Designing a minibinder against Sharpea flavodoxin

The surface this binder covers on Sharpea flavodoxin is a largely hydrophobic helix studded with arginines, plus the neighboring loops. The binder is helical and 82 residues long.

Target sequence: MKEKIAIVYFSHTGNTKQAAKKLQREVGGDLIEIRKRRPYRSSQRMMVIRAILDRLSGSLPALSEIPHIKDYDKVYLGFPIWCGRCPQIIISFAKLSDLYTGTIIPFYTSGGSLAGNSQAKLQRIYKHACVEEPINMNKKTQ

Starting binder: DLEAERREFVELMREQPPETLEKFREVILRVHRLRGGEEEDEDTELFYPENLKDEEGRQRAFDVYVEGYSDPAASAFFGFNQ

In silico complex, binder last:
């Protein structure tokens, strides 16, 4: 029986999207983008401020649509590293899909930062799944 | 537009409770240290909540933020160009 794979990701400037497409060429599966319901309408450096304040206040951004992952055996979960952490929209998705029982494989892009506590944080949310060690997609050559 | 960004920053800081501003300063301190700065200097002191509670303080803090934003160490940590 063929393993059913999803590649779920959030991308702001396209780098994580490109990493997700590269991963799809390697492992197959359905490519699924997470988007905010209400996109930031600020300049890039003001969006930085808004995203930091969201994290510090614990605000959970709404998704435009909630990907349904329960029928996938494996989910690659992709995001950029923002201020040393995964973005709040990923936390929103995780909390909305926290009954998932399969395997979650995080992957990330960054300006040089590592995934920090992203694995542990995601594992605390996904109590019924296995959250594997995050894949650093920045260091892979195309 | 720089002036539109300034107005947005000033408004965002005005809206924050003191406990959020204190945590925000901690993020600014991390960025400042990554740039080789000292924890106790004029730039980081602007981000104490008491200095952000009035208009002049918020205006000066914006100038510090914009100057620091283009620094490669800060950009790498922020990660928003990813």
């Amino acid at each position: 029986m063929k393993e059913k794979i999803a590649i779920v990701y959030f991308s702001h400037t396209g780098n994580t999207k490109q990493a997700a497409k590269k991963l799809q060429r390697e492992v197959g599966g359905d490519l699924i983008e997470i988007r905010k319901r209400r996109p930031y309408r600020s300049s890039q450096r003001m969006m930085v401020i808004r995203a930091i304040l969201d994290r510090l206040s614990g605000s959970l951004p709404a998704l435009s649509e909630i990907p349904h992952i329960k029928d996938y055996d494996k989910v690659y979960l992709g995001f950029p590293i923002w201020c040393g952490r995964c973005p709040q929209i990923i936390i929103s998705f995780a909390k909305l899909s926290d009954l998932y029982t399969g395997t979650i494989i995080p992957f990330y892009t960054s300006g040089g930062s590592l995934a920090g506590n992203s694995q542990a944080k995601l594992q605390r949310i996904y109590k019924h799944a296995c959250v594997e060690e995050p894949i650093n997609m920045n260091k892979k050559t195309q | 537009d720089l002036e539109a960004e300034r107005r947005e920053f000033v408004e965002l800081m005005r809206e924050q409770p003191p406990e959020t501003l204190e945590k925000f300063r901690e993020v600014i301190l991390r960025v400042h240290r990554l740039r080789g700065g000292e924890e106790e200097d004029e730039d980081t002191e602007l981000f104490y909540p008491e200095n952000l509670k009035d208009e002049e303080g918020r205006q000066r803090a914006f100038d510090v933020y914009v100057e620091g934003y283009s620094d490669p160490a800060a950009s790498a940590f922020f990660g928003f160009n990813q």

At the start, the binder's first helix lies against target Arg45, Met46 and Arg50, its second meets target Ile52 and Leu56, and its tail reaches the loops around target Thr13 and Trp82. All structures, and the binding outcomes drawn from them, are computed rather than measured. Each design makes changes to the incumbent, the best binder so far.

With glutamine 16 to arginine and phenylalanine 78 to valine, predicted binding is impaired. Binder Arg16 adds a salt bridge to target Asp54. Binder Val78 keeps the backbone hydrogen bond to target Cys83 but no longer reaches target Val48 and Ile52, a loss that probably outweighs the new charge pair.

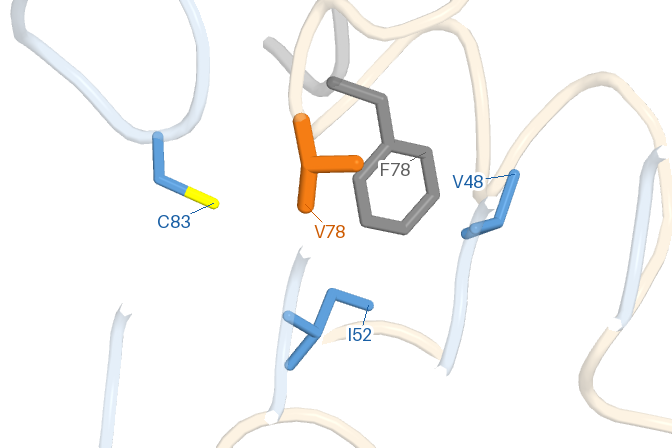
Phenylalanine 78 to valine beside target Val48, Ile52 and Cys83, with the old side chain gray, the new orange and the target blue. In every panel, a dashed line is a polar contact in that particular model; only those that persist from model to model count as bonds in the text.

The variant with glutamate 5 to lysine, phenylalanine 9 to leucine and phenylalanine 62 to tyrosine falls far below the incumbent in predicted binding. In the incumbent, Glu5 pairs with target Arg45 and Phe9 covers target Met46 and Ile49. The variant cannot be placed reliably, so repulsion between lysine and arginine is only a plausible explanation.

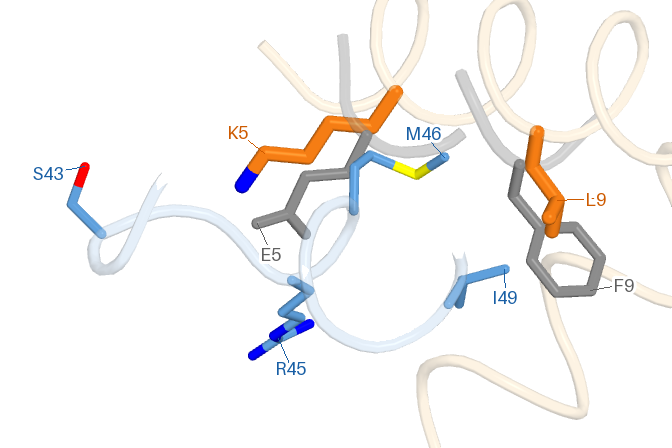
Glutamate 5 to lysine and phenylalanine 9 to leucine near target Ser43, Arg45, Met46 and Ile49.

The complex carrying glutamate 5 to leucine and phenylalanine 80 to leucine is predicted to be much looser than the incumbent's. Binder Leu5 gives up the salt bridge to target Arg45 and the hydrogen bond to target Ser43. Binder Leu80 retains the ring's partners, which points toward the missing glutamate without isolating it.

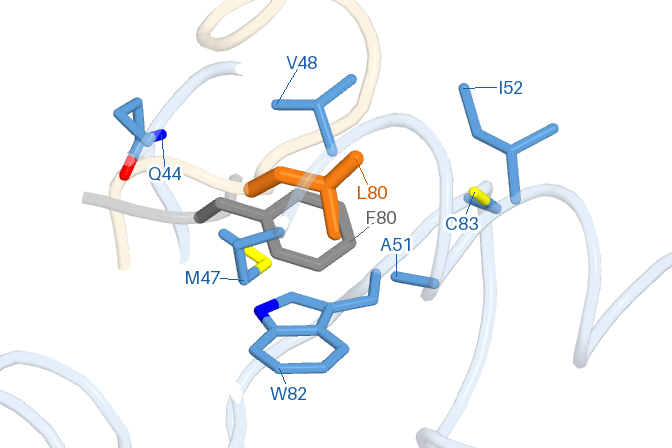
Phenylalanine 80 to leucine among target Met47, Val48, Ala51 and Trp82.

Here is the call for leucine 2 to aspartate and valine 27 to threonine: predicted binding is down. Binder Asp2 gains a salt bridge to target Arg45, but binder Thr27 loses target Leu56. A hydroxyl may suit that greasy patch poorly.

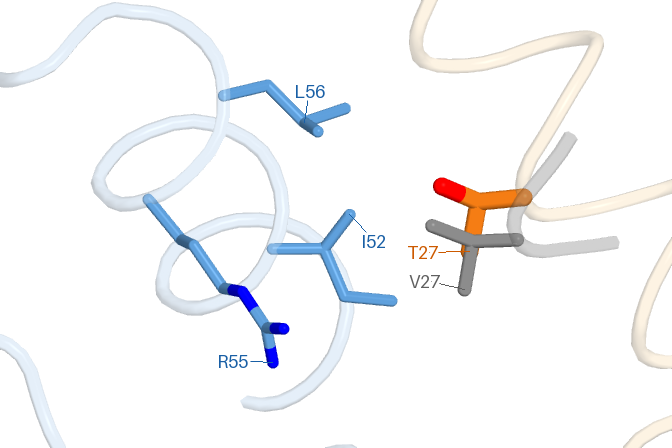
Valine 27 to threonine near target Ile52 and Leu56.

Under glutamate 8 to threonine, valine 66 to tyrosine and alanine 76 to serine, modelled binding is weakened. Binder Thr8 loses the hydrogen bond to target Ser42 and the salt bridge to target Arg50. Binder Tyr66 hydrogen-bonds to target Arg45, but that arginine's salt bridge with binder Glu5 disappears. Neutral contacts seem a poor exchange for these charge pairs.

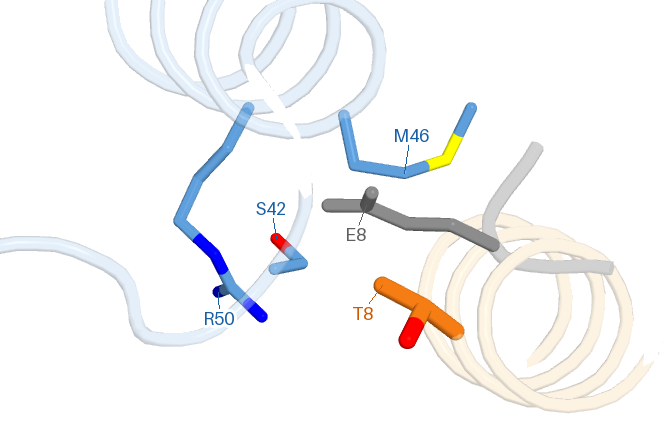
Glutamate 8 to threonine near target Ser42, Met46 and Arg50.

The variant with threonine 20 to isoleucine and lysine 23 to arginine outperforms the incumbent in predicted binding. Where threonine only grazes the target, binder Ile20 rests on target Leu56 and Ser57, while binder Arg23 adds a hydrogen bond to that leucine's backbone. Either could secure this end of the target helix. Both carry forward, and this design replaces the starting one as incumbent.

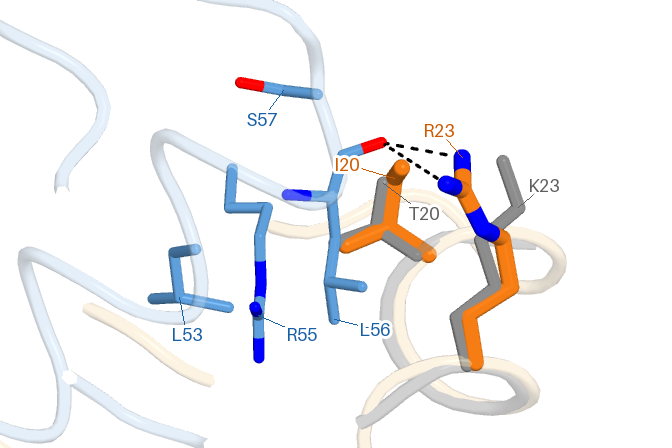
Threonine 20 to isoleucine and lysine 23 to arginine near target Leu56 and Ser57.

With methionine 13 to leucine and isoleucine 28 to methionine, the complex is predicted to hold about as tightly as the incumbent's. Binder Leu13 covers target Leu53 just as methionine does, and binder Met28 merely brushes target Ile52. Neither conservative change is kept.

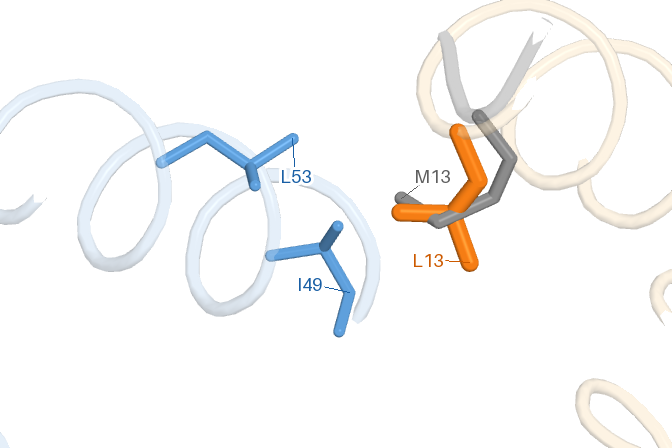
Methionine 13 to leucine near target Ile49 and Leu53.

The call for arginine 23 to tryptophan, phenylalanine 62 to tyrosine and phenylalanine 78 to isoleucine is that predicted binding is sharply down. Binder Trp23 drops the hydrogen bond to target Leu56, and binder Ile78 loses its packing against target Ile52 and Cys83. Closer contact between binder Tyr62 and target Met46 apparently cannot compensate.

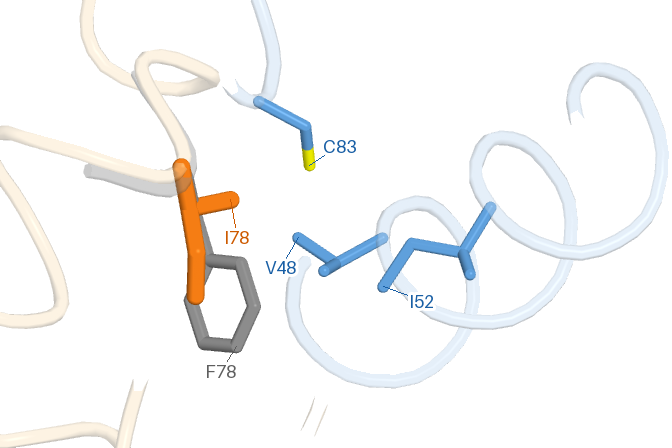
Phenylalanine 78 to isoleucine near target Val48, Ile52 and Cys83.

With isoleucine 20 to alanine and phenylalanine 80 to proline, computed binding is severely impaired. Binder Ala20 is too short to cover target Leu56 and Ser57, and binder Pro80 loses target Ala51. Both ends of the interface shed hydrophobic contact, and proline may also constrain the tail awkwardly.

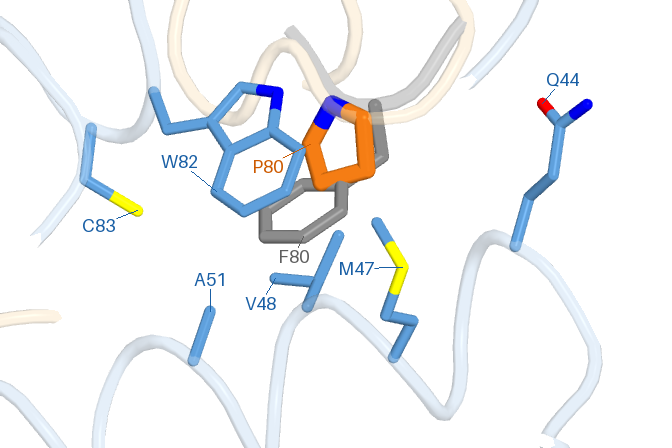
Phenylalanine 80 to proline among target Met47, Val48, Ala51 and Trp82.

The variant with glutamate 8 to methionine and glutamine 82 to arginine greatly underperforms the incumbent in predicted binding. Uncharged binder Met8 forfeits the polar links to target Ser42 and Arg50, while binder Arg82 loses the hydrogen bond to target Asn15 and part of the backbone bonding to target Thr13. Either loss could be responsible.

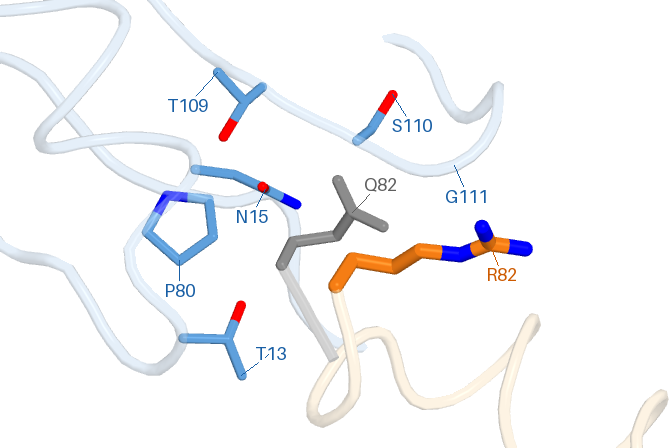
Glutamine 82 to arginine near target Thr13, Asn15, Ser110 and Gly111.

The complex with glutamate 5 to glutamine and arginine 23 to lysine is expected to hold less tightly than the incumbent's. Binder Gln5 hydrogen-bonds to target Ser43 and Arg45 but cannot form a salt bridge, and binder Lys23 lacks the bond to the backbone of target Leu56. Staying polar may be why glutamine's design suffers less than the one with leucine there.

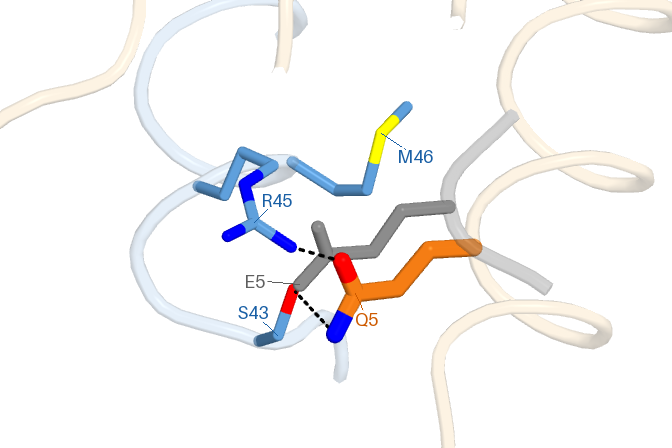
Glutamate 5 to glutamine near target Ser43, Arg45 and Met46.

For glutamine 59 to glutamate and glutamate 67 to lysine, the call is that predicted binding is flat. Neither position touches the target consistently, before or after, and the incumbent stays.

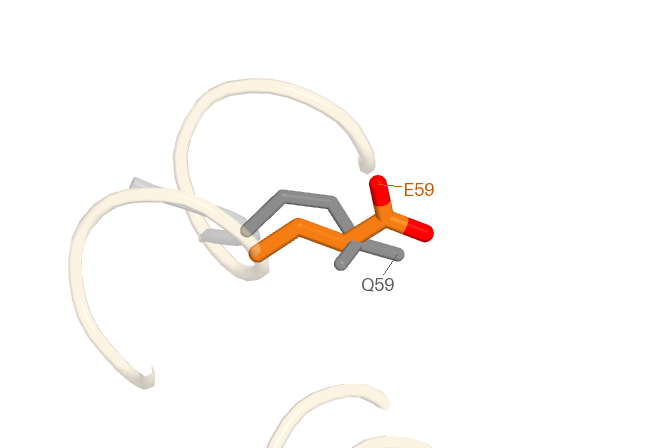
Glutamine 59 to glutamate, with no target residue close enough to draw.

Under glutamate 5 to lysine and phenylalanine 78 to valine, predicted binding is heavily impaired. No trustworthy arrangement of the complex emerges, so the new contacts are unknown. Presumably a positive charge facing target Arg45 compounds the removal of the ring from target Val48 and Ile52.

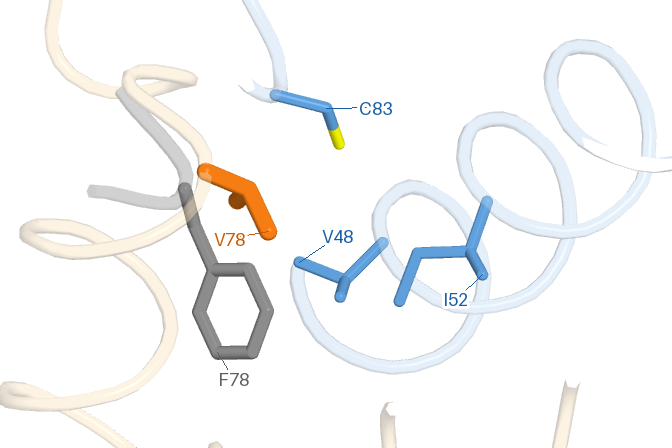
Phenylalanine 78 to valine near target Val48, Ile52 and Cys83.

The variant with glutamate 8 to aspartate and valine 27 to leucine trails the incumbent in modelled binding. Binder Asp8 keeps the salt bridge to target Arg50 but no longer lies against it. Binder Leu27 loses target Ile52, and binder Phe77 lets go of target Cys83. Side-chain shape seems to matter even when the chemistry is conserved.

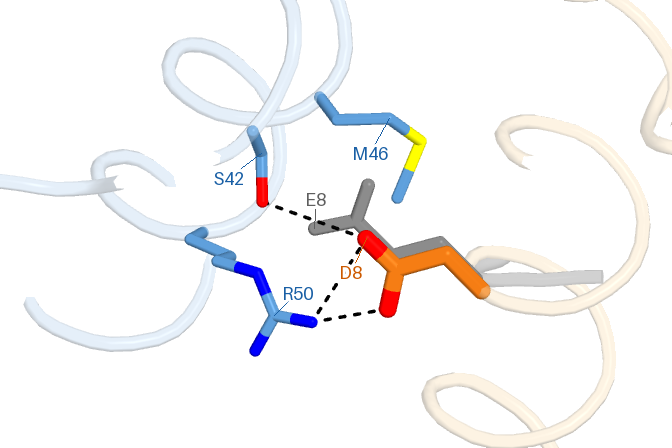
Glutamate 8 to aspartate near target Ser42, Met46 and Arg50.

With arginine 30 to glutamate and glycine 68 to tryptophan, the complex is predicted to hold more tightly than the incumbent's, and both changes carry forward. Neither position makes lasting contact with the target, so the contacts do not explain the gain. Replacing a glycine might steady its helix.

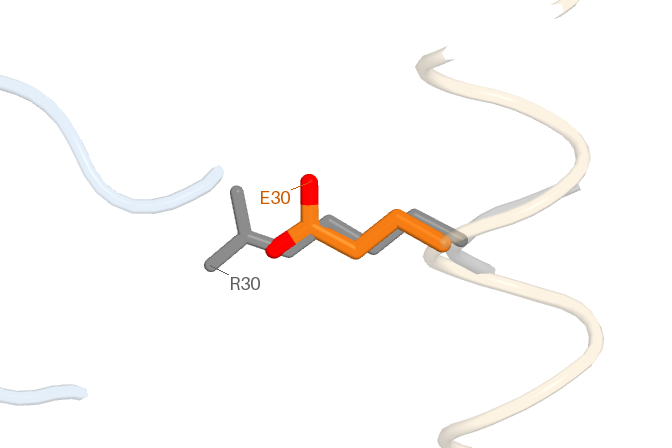
Arginine 30 to glutamate, with no target residue near enough to show.

Here is the call for phenylalanine 24 to tyrosine, tyrosine 65 to leucine and phenylalanine 80 to methionine: predicted binding is down. Binder Tyr24 trades target Ile49 for Leu53, binder Leu65 loses the hydrogen bond to the backbone of target Arg45, and binder Met80 leaves target Met47, Ala51 and Trp82. The lost rings probably fill these surfaces better.

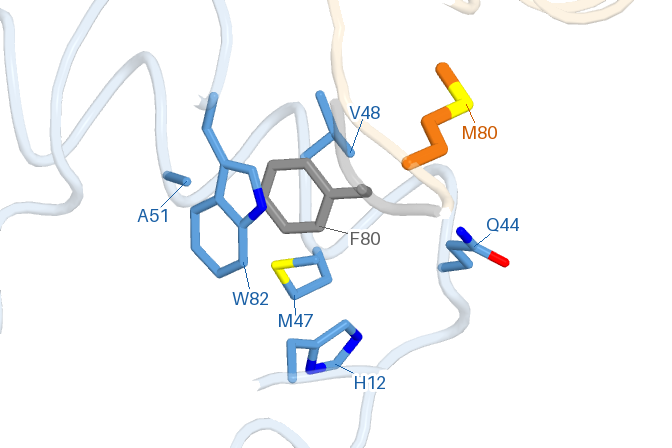
Phenylalanine 80 to methionine among target Met47, Val48, Ala51 and Trp82.

With proline 18 to glutamate, leucine 34 to alanine and serine 75 to asparagine, predicted binding is improved, and all three are kept. None steadily engages the target, but binder Glu30, introduced earlier, now forms a salt bridge with target Arg85. The benefit may be indirect, through a shift in the binder's second helix.

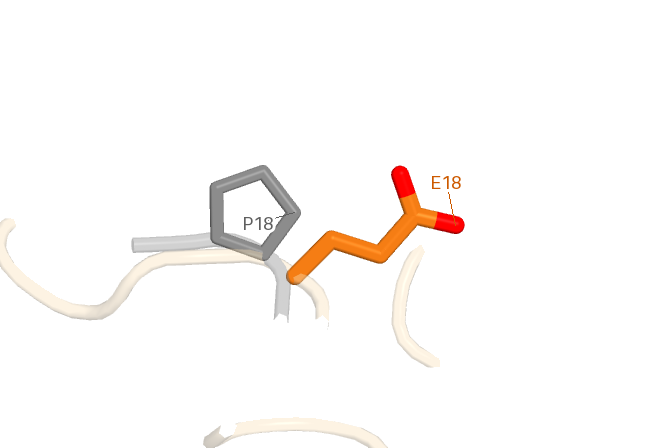
Proline 18 to glutamate, with no target residue in drawing range.

That design is the best overall, with a confidently modelled interface and far better predicted binding than the start. Its new residues are Glu18, Ile20, Arg23, Glu30, Ala34, Trp68 and Asn75.

Final binder: DLEAERREFVELMREQPEEILERFREVILEVHRARGGEEEDEDTELFYPENLKDEEGRQRAFDVYVEWYSDPAANAFFGFNQ

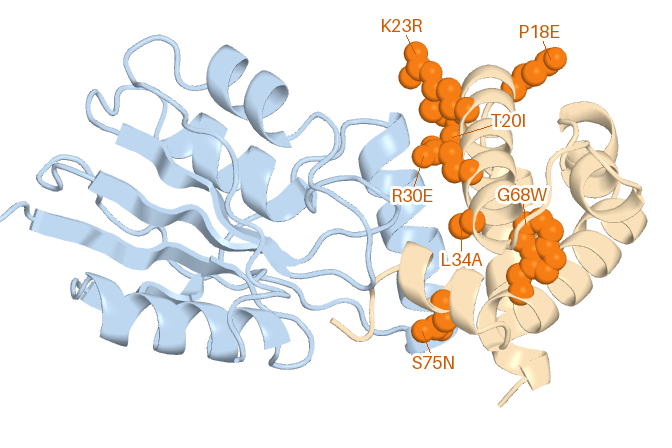
The final complex, target pale blue and binder pale orange, with side chains that differ from the start as orange spheres.

Against this target, the predictions favor acids facing the arginines: binder Glu5 and Glu8 opposite target Arg45 and Arg50, and possibly binder Glu30 opposite target Arg85. Along the target helix they favor hydrophobic cover from binder Phe9, Ile20, Phe24 and Val27, with binder Arg23 and Tyr65 hydrogen-bonding to the target backbone. Toward the tail they favor aromatic rings at binder positions 78 and 80 and glutamine at 82, alongside backbone bonds to target Cys83 and Thr13.

Since the changes always come in groups, each preference is an inference. With that caution, the predictions argue against neutralizing the binder's acids at 5 and 8, reversing the charge at 5, shrinking position 20, making position 27 polar or bulkier, or replacing the rings at 65, 78 and 80 with aliphatic side chains.